Biochemist: The site on D-alanine--poly(phosphoribitol) ligase subunit 2 from Cyanophyceae mixes greasy side chains with charged and polar ones. How does a minibinder cover the first kind without stranding the second? Here are the sequences.

Target: MTAEEIKPKIYSVVLSILPNTTEDQIADDSDIFALGLDSVNAMNLIFQLQDEFGVQFDMGEINLDNFRTVANIEELLKSKQSA

Starting binder: SVQDLLDAVLGAADELEAEVRREKEATAGVNPRKHRRFARALRKVQVLKLFRSFLAEELTDDELRRDIANARGGVAELRREFREIAASPDSDNN

This is the structural model for those sequences.
Amino acid sequence: MTAEEIKPKIYSVVLSILPNTTEDQIADDSDIFALGLDSVNAMNLIFQLQDEFGVQFDMGEINLDNFRTVANIEELLKSKQSA
Amino acid sequence: SVQDLLDAVLGAADELEAEVRREKEATAGVNPRKHRRFARALRKVQVLKLFRSFLAEELTDDELRRDIANARGGVAELRREFREIAASPDSDNN
């Protein structure tokens, strides 16, 4: 997957997970947990991202800071794909 | 209380985790497809528990009650997934 395709796929996954959130309501720095992400949706987000990008996150990488925003998720995914 | 509700959800998650772990171990080296499916289900339970812990520090009491209620449903859904894996035909690995 090219770097140009990473962010749009993150948005697709996040929007599919978040209840009552539309594309206009989320930006790169929006706090996803404030938009209604709960523990179940966070679990689903993690696994959908892993499936979509063909990666597996270490348990130490799974924390609020790494998944709080689209920008944070993008940085994490870039690090996993280049490692 | 919120703590009692949290304890109940965590207890249910712990029981499911133990059941899935036993099946994951039982299928190791015997049924690779079921083993991988159990391993994935086990990891889902572990991640759910982890975020449950993280969000306790981030949510208001009302948000936490909602998260706990959703988590109970999530554990039930993961238990259904576990049962579907356990019930799947062994020949599905053909």

Structural biologist: It starts by laying its second helix across the site, with support from the third. No binding has been measured; every structure and outcome here is a prediction. Each step mutates the baseline, meaning the best design so far.

Biochemist: The first step is K44R/L78I. What happens?

Structural biologist: It scores far below the start. Binder Lys44, in helix 2, lies against target Met43 and Phe47, and Leu78 in helix 3 also meets that methionine. The variant cannot be placed reliably, so the contacts do not tell us which conservative swap is responsible.

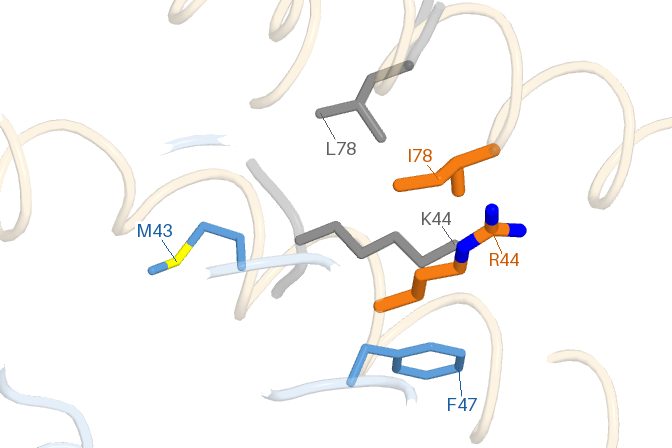
K44R/L78I beside target Met43 and Phe47, with old side chains gray, new ones orange and target residues blue. Each close-up shows one of several predicted models, with close polar atoms joined by dashes; the text follows the consensus of the predictions, so the two can differ.

Biochemist: What about R43Y/D67S?

Structural biologist: Predicted binding is greatly reduced. Binder Arg43, in helix 2, touches target Phe47 and Gln56 and hydrogen-bonds to the Phe57 backbone. Asp67, in helix 3, bonds to the side chain and backbone of target Ser39. Disturbing two polar anchors may be too much, though no dependable pose emerges to show it.

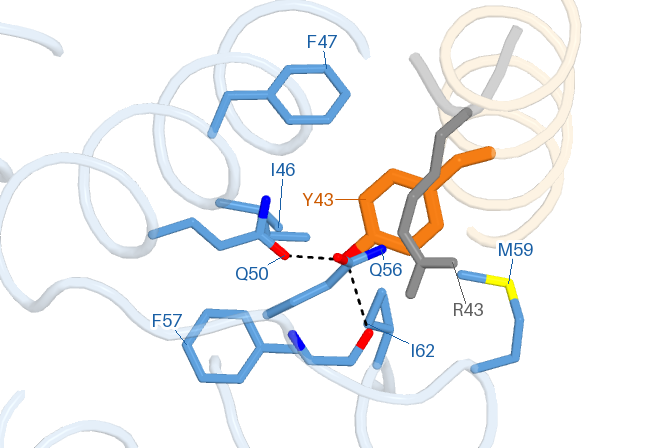
R43Y near target Phe47, Gln56 and Phe57.

Biochemist: And L50F/L78A?

Structural biologist: It is much inferior by the score. In helix 2, binder Phe50 keeps leucine's contact with target Ile62 and adds Met59, but Ala78 loses hold of target Met43. Binder Val47 and Phe51 also slip from target Met59 and Leu64, respectively. Either mutation could be to blame.

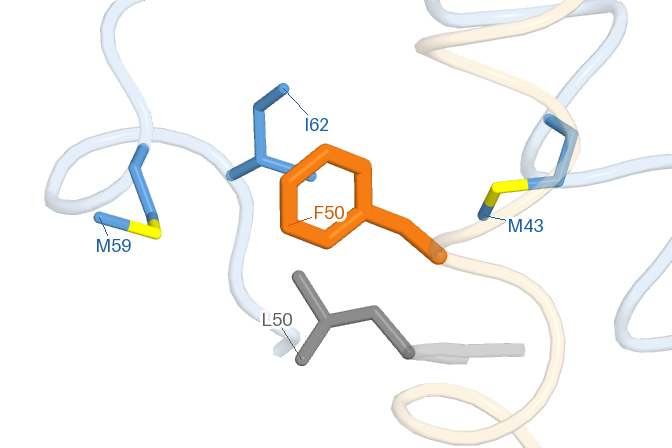
L50F with target Met43, Met59 and Ile62.

Biochemist: How does L50K/F54L fare?

Structural biologist: Predicted binding is improved, and this becomes the baseline. Where binder Leu50 only touched target Ile62, lysine lies along Met59 and Ile62 and hydrogen-bonds to both backbones. Its carbon chain suits greasy neighbors, while its amine suits exposed carbonyls. Binder Leu54, a helical turn along, keeps phenylalanine's contacts with target Asn63 and Leu64. The new bonds are a plausible cause, but the mutations come together.

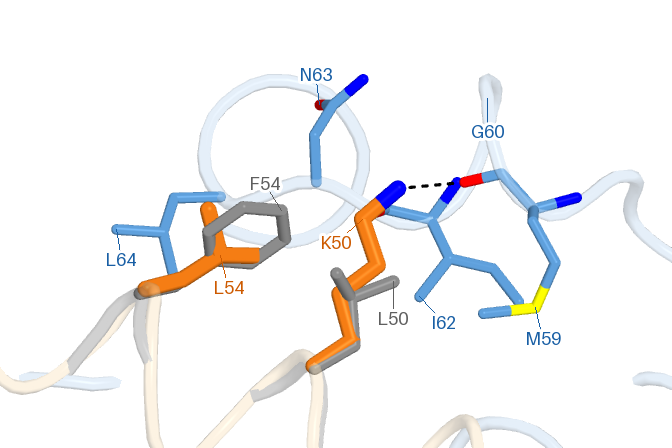
L50K/F54L by target Met59, Ile62, Asn63 and Leu64.

Biochemist: Next comes K44Y/V47W/G74R.

Structural biologist: That falls far below the baseline in score, with no trustworthy placement. Binder Val47, in helix 2, is already surrounded by target Met43, Ile46, Phe47, Met59 and Ile62. Lys44 rests on target Phe47, and Gly74 in helix 3 grazes target Val40. Three larger residues may simply crowd the interface.

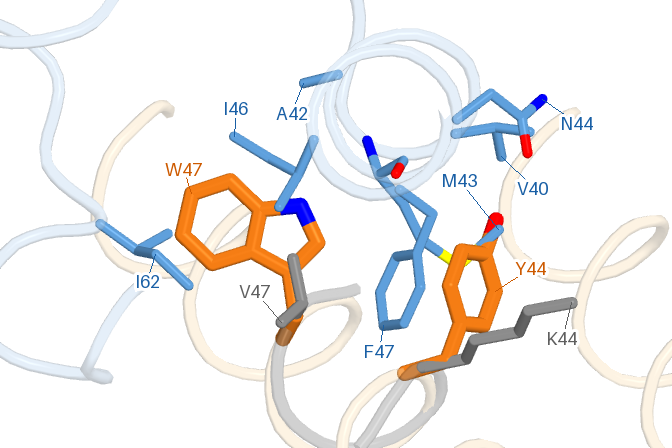
V47W and K44Y overlaid on the earlier pose, near target Met43, Ile46, Phe47 and Ile62.

Biochemist: What does Q46M/V47T/D61E do?

Structural biologist: It is superior by the score, so all three carry forward. In helix 2, binder Gln46 only brushed target Met59, whereas the greasier methionine settles against it. Thr47, about valine's size, keeps target Met43, Ile46, Phe47 and Ile62 but gives up Met59, as does binder Arg43. Position 61 in helix 3 has no lasting contact either way. The methionine pairing may help, though it is not isolated.

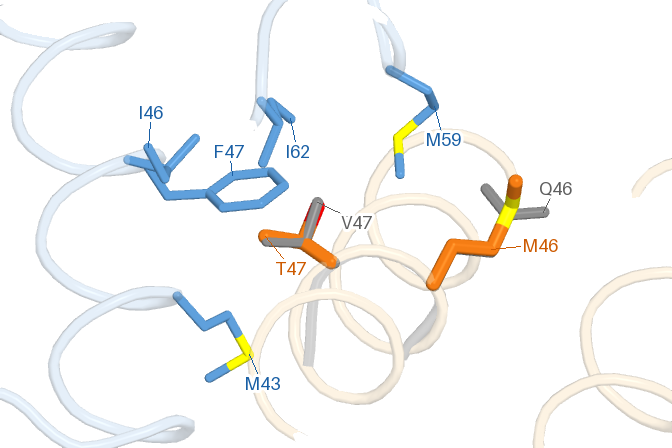
V47T/Q46M among target Met43, Ile46, Phe47, Met59 and Ile62.

Biochemist: Then E58D/D67A/L78F?

Structural biologist: Predicted binding is sharply reduced, and the pose becomes uncertain. Binder Glu58, in helix 2, touches target Leu64 and forms a salt bridge with Arg68, which the shorter aspartate may not reach. Ala67 removes a repulsion from target Asp38 but also the side chain that bonds to Ser39. Phe78 adds bulk where leucine met target Met43. Any of these could contribute.

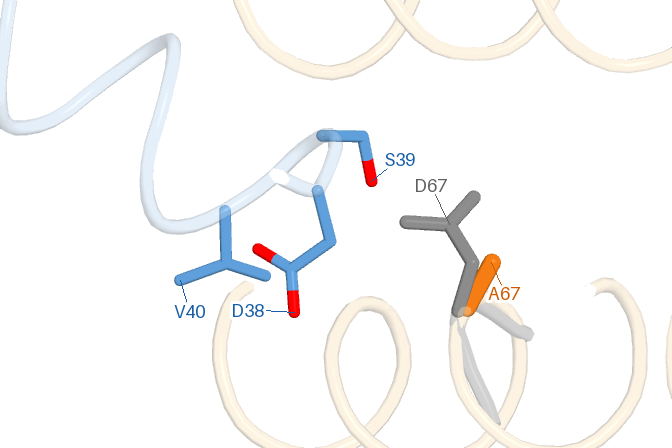
D67A superimposed on the earlier pose, beside target Asp38, Ser39 and Val40.

Biochemist: And R40M/K44W/A71W?

Structural biologist: This scores well below the baseline, without a credible pose. Binder Arg40, in helix 2, pairs with target Asp51 and shares Phe47 with Lys44. Ala71 in helix 3 just skims target Ser39 and Val40. Methionine cannot form the salt bridge, and the tryptophans may not fit.

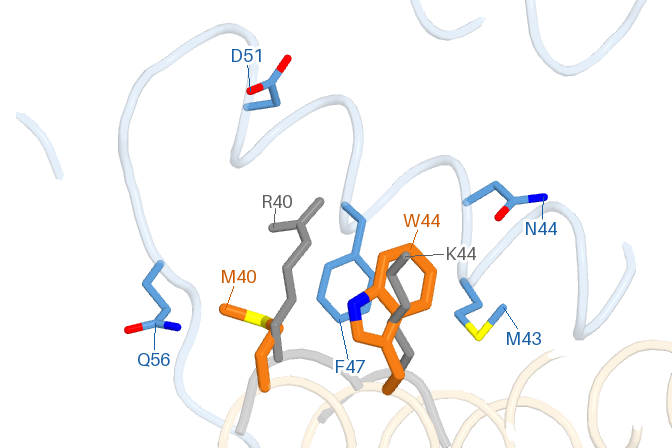
K44W/R40M near target Met43, Phe47 and Asp51.

Biochemist: What comes of E81R/S91A?

Structural biologist: Predicted binding is essentially unchanged, so neither is kept. Binder positions 81, in helix 3, and 91, in a loop, make no persistent target contact before or after.

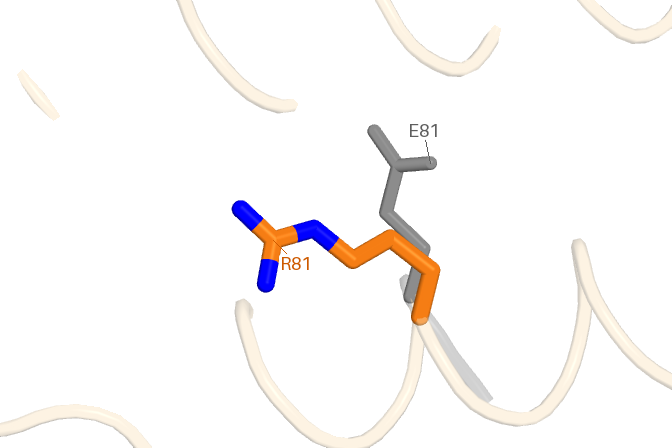
E81R, with no target residue close enough to draw.

Biochemist: How about R52L/E81R?

Structural biologist: The pair scores above the baseline and replaces it. Binder Arg52, in helix 2, leaned on target Ser39; with leucine there, its backbone hydrogen-bonds to that serine. Binder Lys44, Leu55 and Asp67 gain contacts with target Met43, Leu64 and Ser39, respectively, while Lys50 stops packing against Met59. Arg81 remains out of contact and made no difference alongside S91A, so R52L is the likelier cause, perhaps by letting the helix seat better.

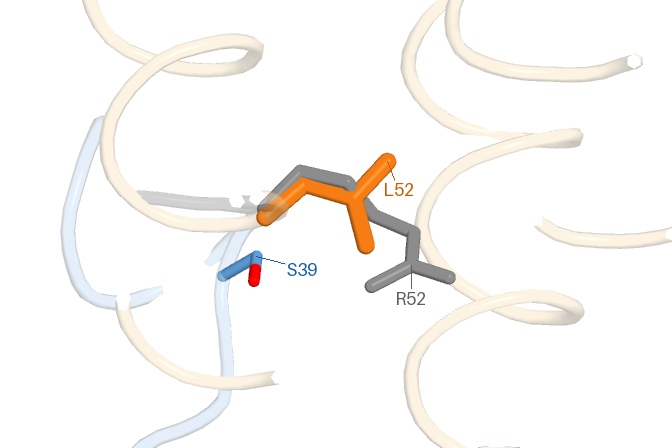
R52L next to target Ser39.

Biochemist: What happens with R40L/F51M/L52M?

Structural biologist: The score stays level, and the baseline stands. Binder Leu40 keeps target Phe47 without the Asp51 salt bridge, which therefore looks dispensable. Binder Phe51, central in helix 2, touches target Phe33, Ser39, Ala42, Ile46, Ile62 and Leu64, while methionine keeps only the first three. Binder Met52 preserves the backbone bond to Ser39.

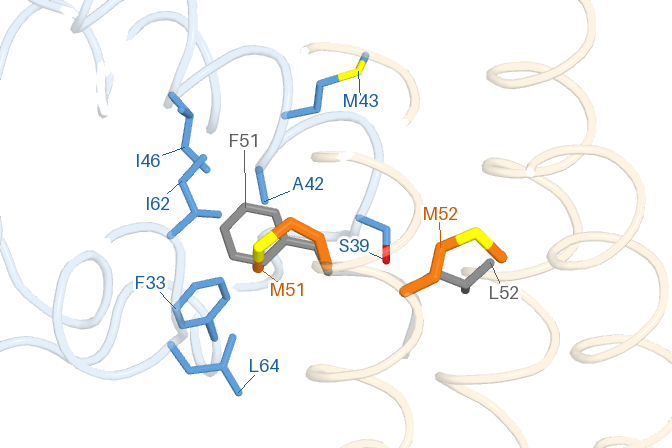
F51M/L52M with target Phe33, Ser39, Ala42, Ile46, Ile62 and Leu64.

Biochemist: And E23L/L54E?

Structural biologist: It is neither superior nor inferior by the score, and is set aside. Binder position 23, in helix 1, stays off the interface. Glu54 keeps leucine's contacts with target Asn63 and Leu64 and adds a bond to the Leu64 backbone, while binder Thr47 loses target Ile62. Position 54 apparently tolerates charge.

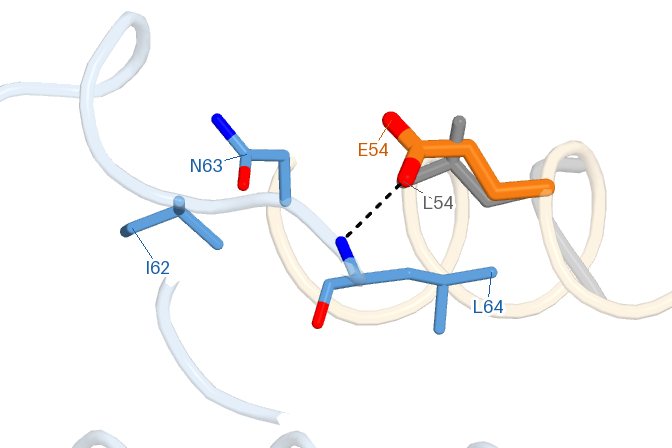
L54E beside target Ile62, Asn63 and Leu64.

Biochemist: Now L48I/D67S.

Structural biologist: Predicted binding is reduced. In helix 2, binder Ile48 keeps leucine's contacts with target Ser39 and Val40 and adds Met43. Ser67, however, merely grazes target Asp38 and loses aspartate's bonds to Ser39. Binder Leu52 loses its bond too, and Thr47 leaves target Ile46 and Ile62. I infer that the Ser39 network outweighs relief of the charge repulsion, although L48I may share the blame.

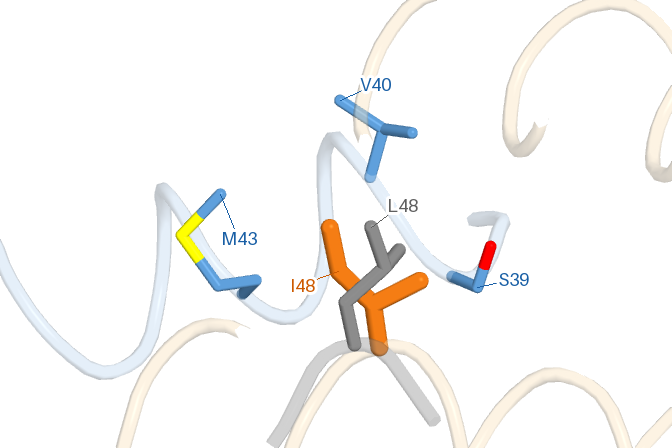
L48I near target Ser39, Val40 and Met43.

Biochemist: What of D4E/E19R?

Structural biologist: The score hardly moves, and neither is retained. Both sit in binder helix 1, with no stable target contact in either form.

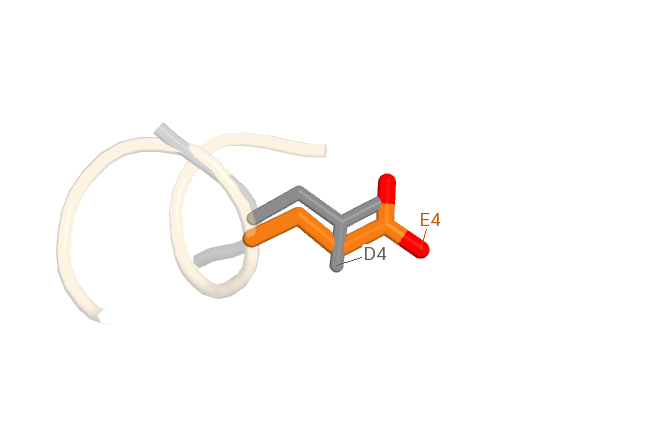
D4E, with no target residue within drawing range.

Biochemist: How does M46K/F51I compare?

Structural biologist: It scores on a par with the baseline, which stays. Binder Lys46 touches target Met59 as methionine did, presumably through its carbon chain. Ile51 keeps most of phenylalanine's contacts but misses target Phe33, and binder positions 51 and 52 lose their backbone bonds to Ser39. Binder Arg43 trades the target's Phe57 backbone for Gln56.

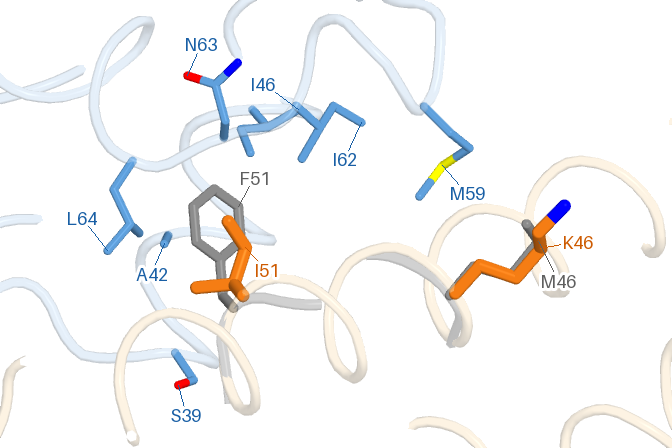
F51I/M46K among target Ser39, Ala42, Ile46, Met59, Ile62 and Leu64.

Biochemist: And R40Y/F51I/L54T?

Structural biologist: Predicted binding is about the same, so nothing carries forward. Binder Tyr40 keeps target Phe47 but not the salt bridge. Ile51 reaches only target Ser39, Ile46 and Leu64, and Thr54 keeps Leu64 but drops Asn63. The contacts do not explain why these losses cost so little.

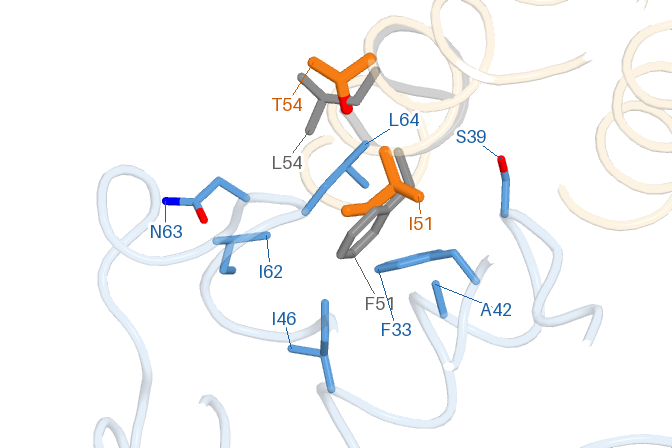
F51I/L54T by target Ser39, Ile46, Asn63 and Leu64.

Biochemist: What about R43H/F51M?

Structural biologist: The score is comparable, leaving the baseline in place. Binder His43 reproduces arginine's contacts with target Phe47 and Gln56 and its bond to the Phe57 backbone, so hydrogen bonding may matter more than a fixed charge. Met51 holds target Phe33, Ser39, Ala42 and Ile46, losing Ile62 and Leu64.

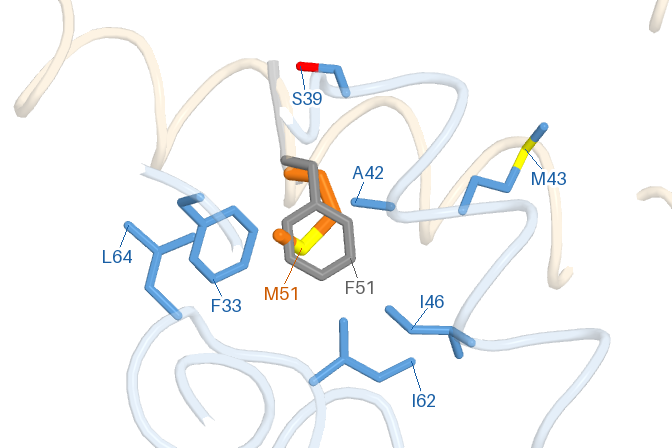
F51M with target Phe33, Ser39, Ala42 and Ile46.

Biochemist: And R43K/L48F?

Structural biologist: Predicted binding is effectively unchanged, and neither is adopted. Binder Lys43 keeps target Phe47 and the Phe57 backbone bond, and also bonds to Gln50 and Gln56. Phe48 adds target Met43 to leucine's Ser39 and Val40. Extra contacts need not bring a gain.

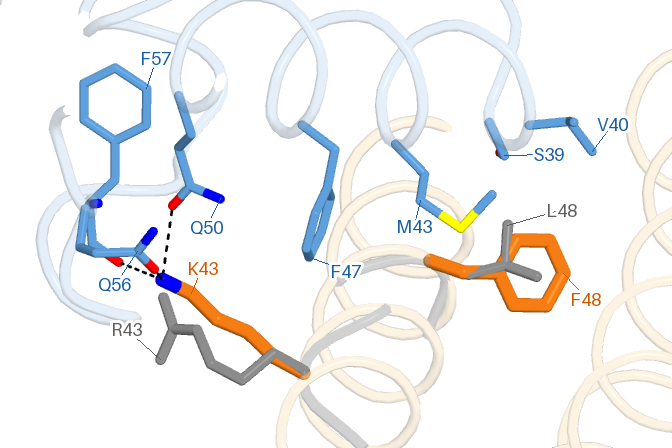
R43K/L48F near target Ser39, Val40, Met43, Phe47, Gln50, Gln56 and Phe57.

Biochemist: Which design is best overall?

Structural biologist: The one carrying Q46M/V47T/L50K/R52L/F54L/D61E/E81R. It scores far above the start, and its interface is confidently predicted.

Final binder: SVQDLLDAVLGAADELEAEVRREKEATAGVNPRKHRRFARALRKVMTLKKFLSLLAEELTEDELRRDIANARGGVAELRRRFREIAASPDSDNN

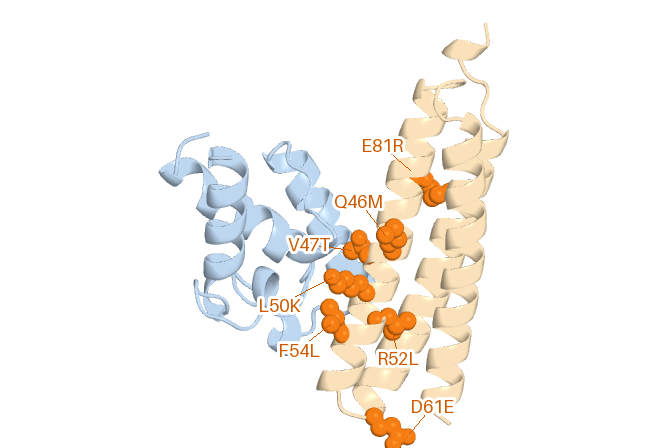
The final complex, with the target pale blue, the binder pale orange and side chains that differ from the start as orange spheres.

Biochemist: So what does this target want from a binder?

Structural biologist: The predictions favor a greasy helical face with polar anchors at its edges. Binder position 51 takes a hydrophobic side chain, whether phenylalanine, methionine or isoleucine, in the patch around target Ala42 and Ile46. Leu48 and Leu55 flank target Ser39, position 47 stays compact, and a long side chain at 46 covers target Met59.

At the edges, they favor binder Lys50 reaching the target's Met59 and Ile62 backbones, and arginine, lysine or histidine at 43 bonding to the Phe57 backbone. Around target Ser39, they favor leucine or methionine at binder position 52, together with Asp67. Binder Asn70 bonds to target Asp38 and Glu58 pairs with Arg68, though neither is tested alone. Binder positions 40 and 54 are permissive.

They argue against piling bulk onto binder positions 44, 47, 71 and 74, and against replacing Lys44, Asp67 or Leu78. Every variant that does so scores lower, although each carries other mutations, so these are cautions rather than isolated effects.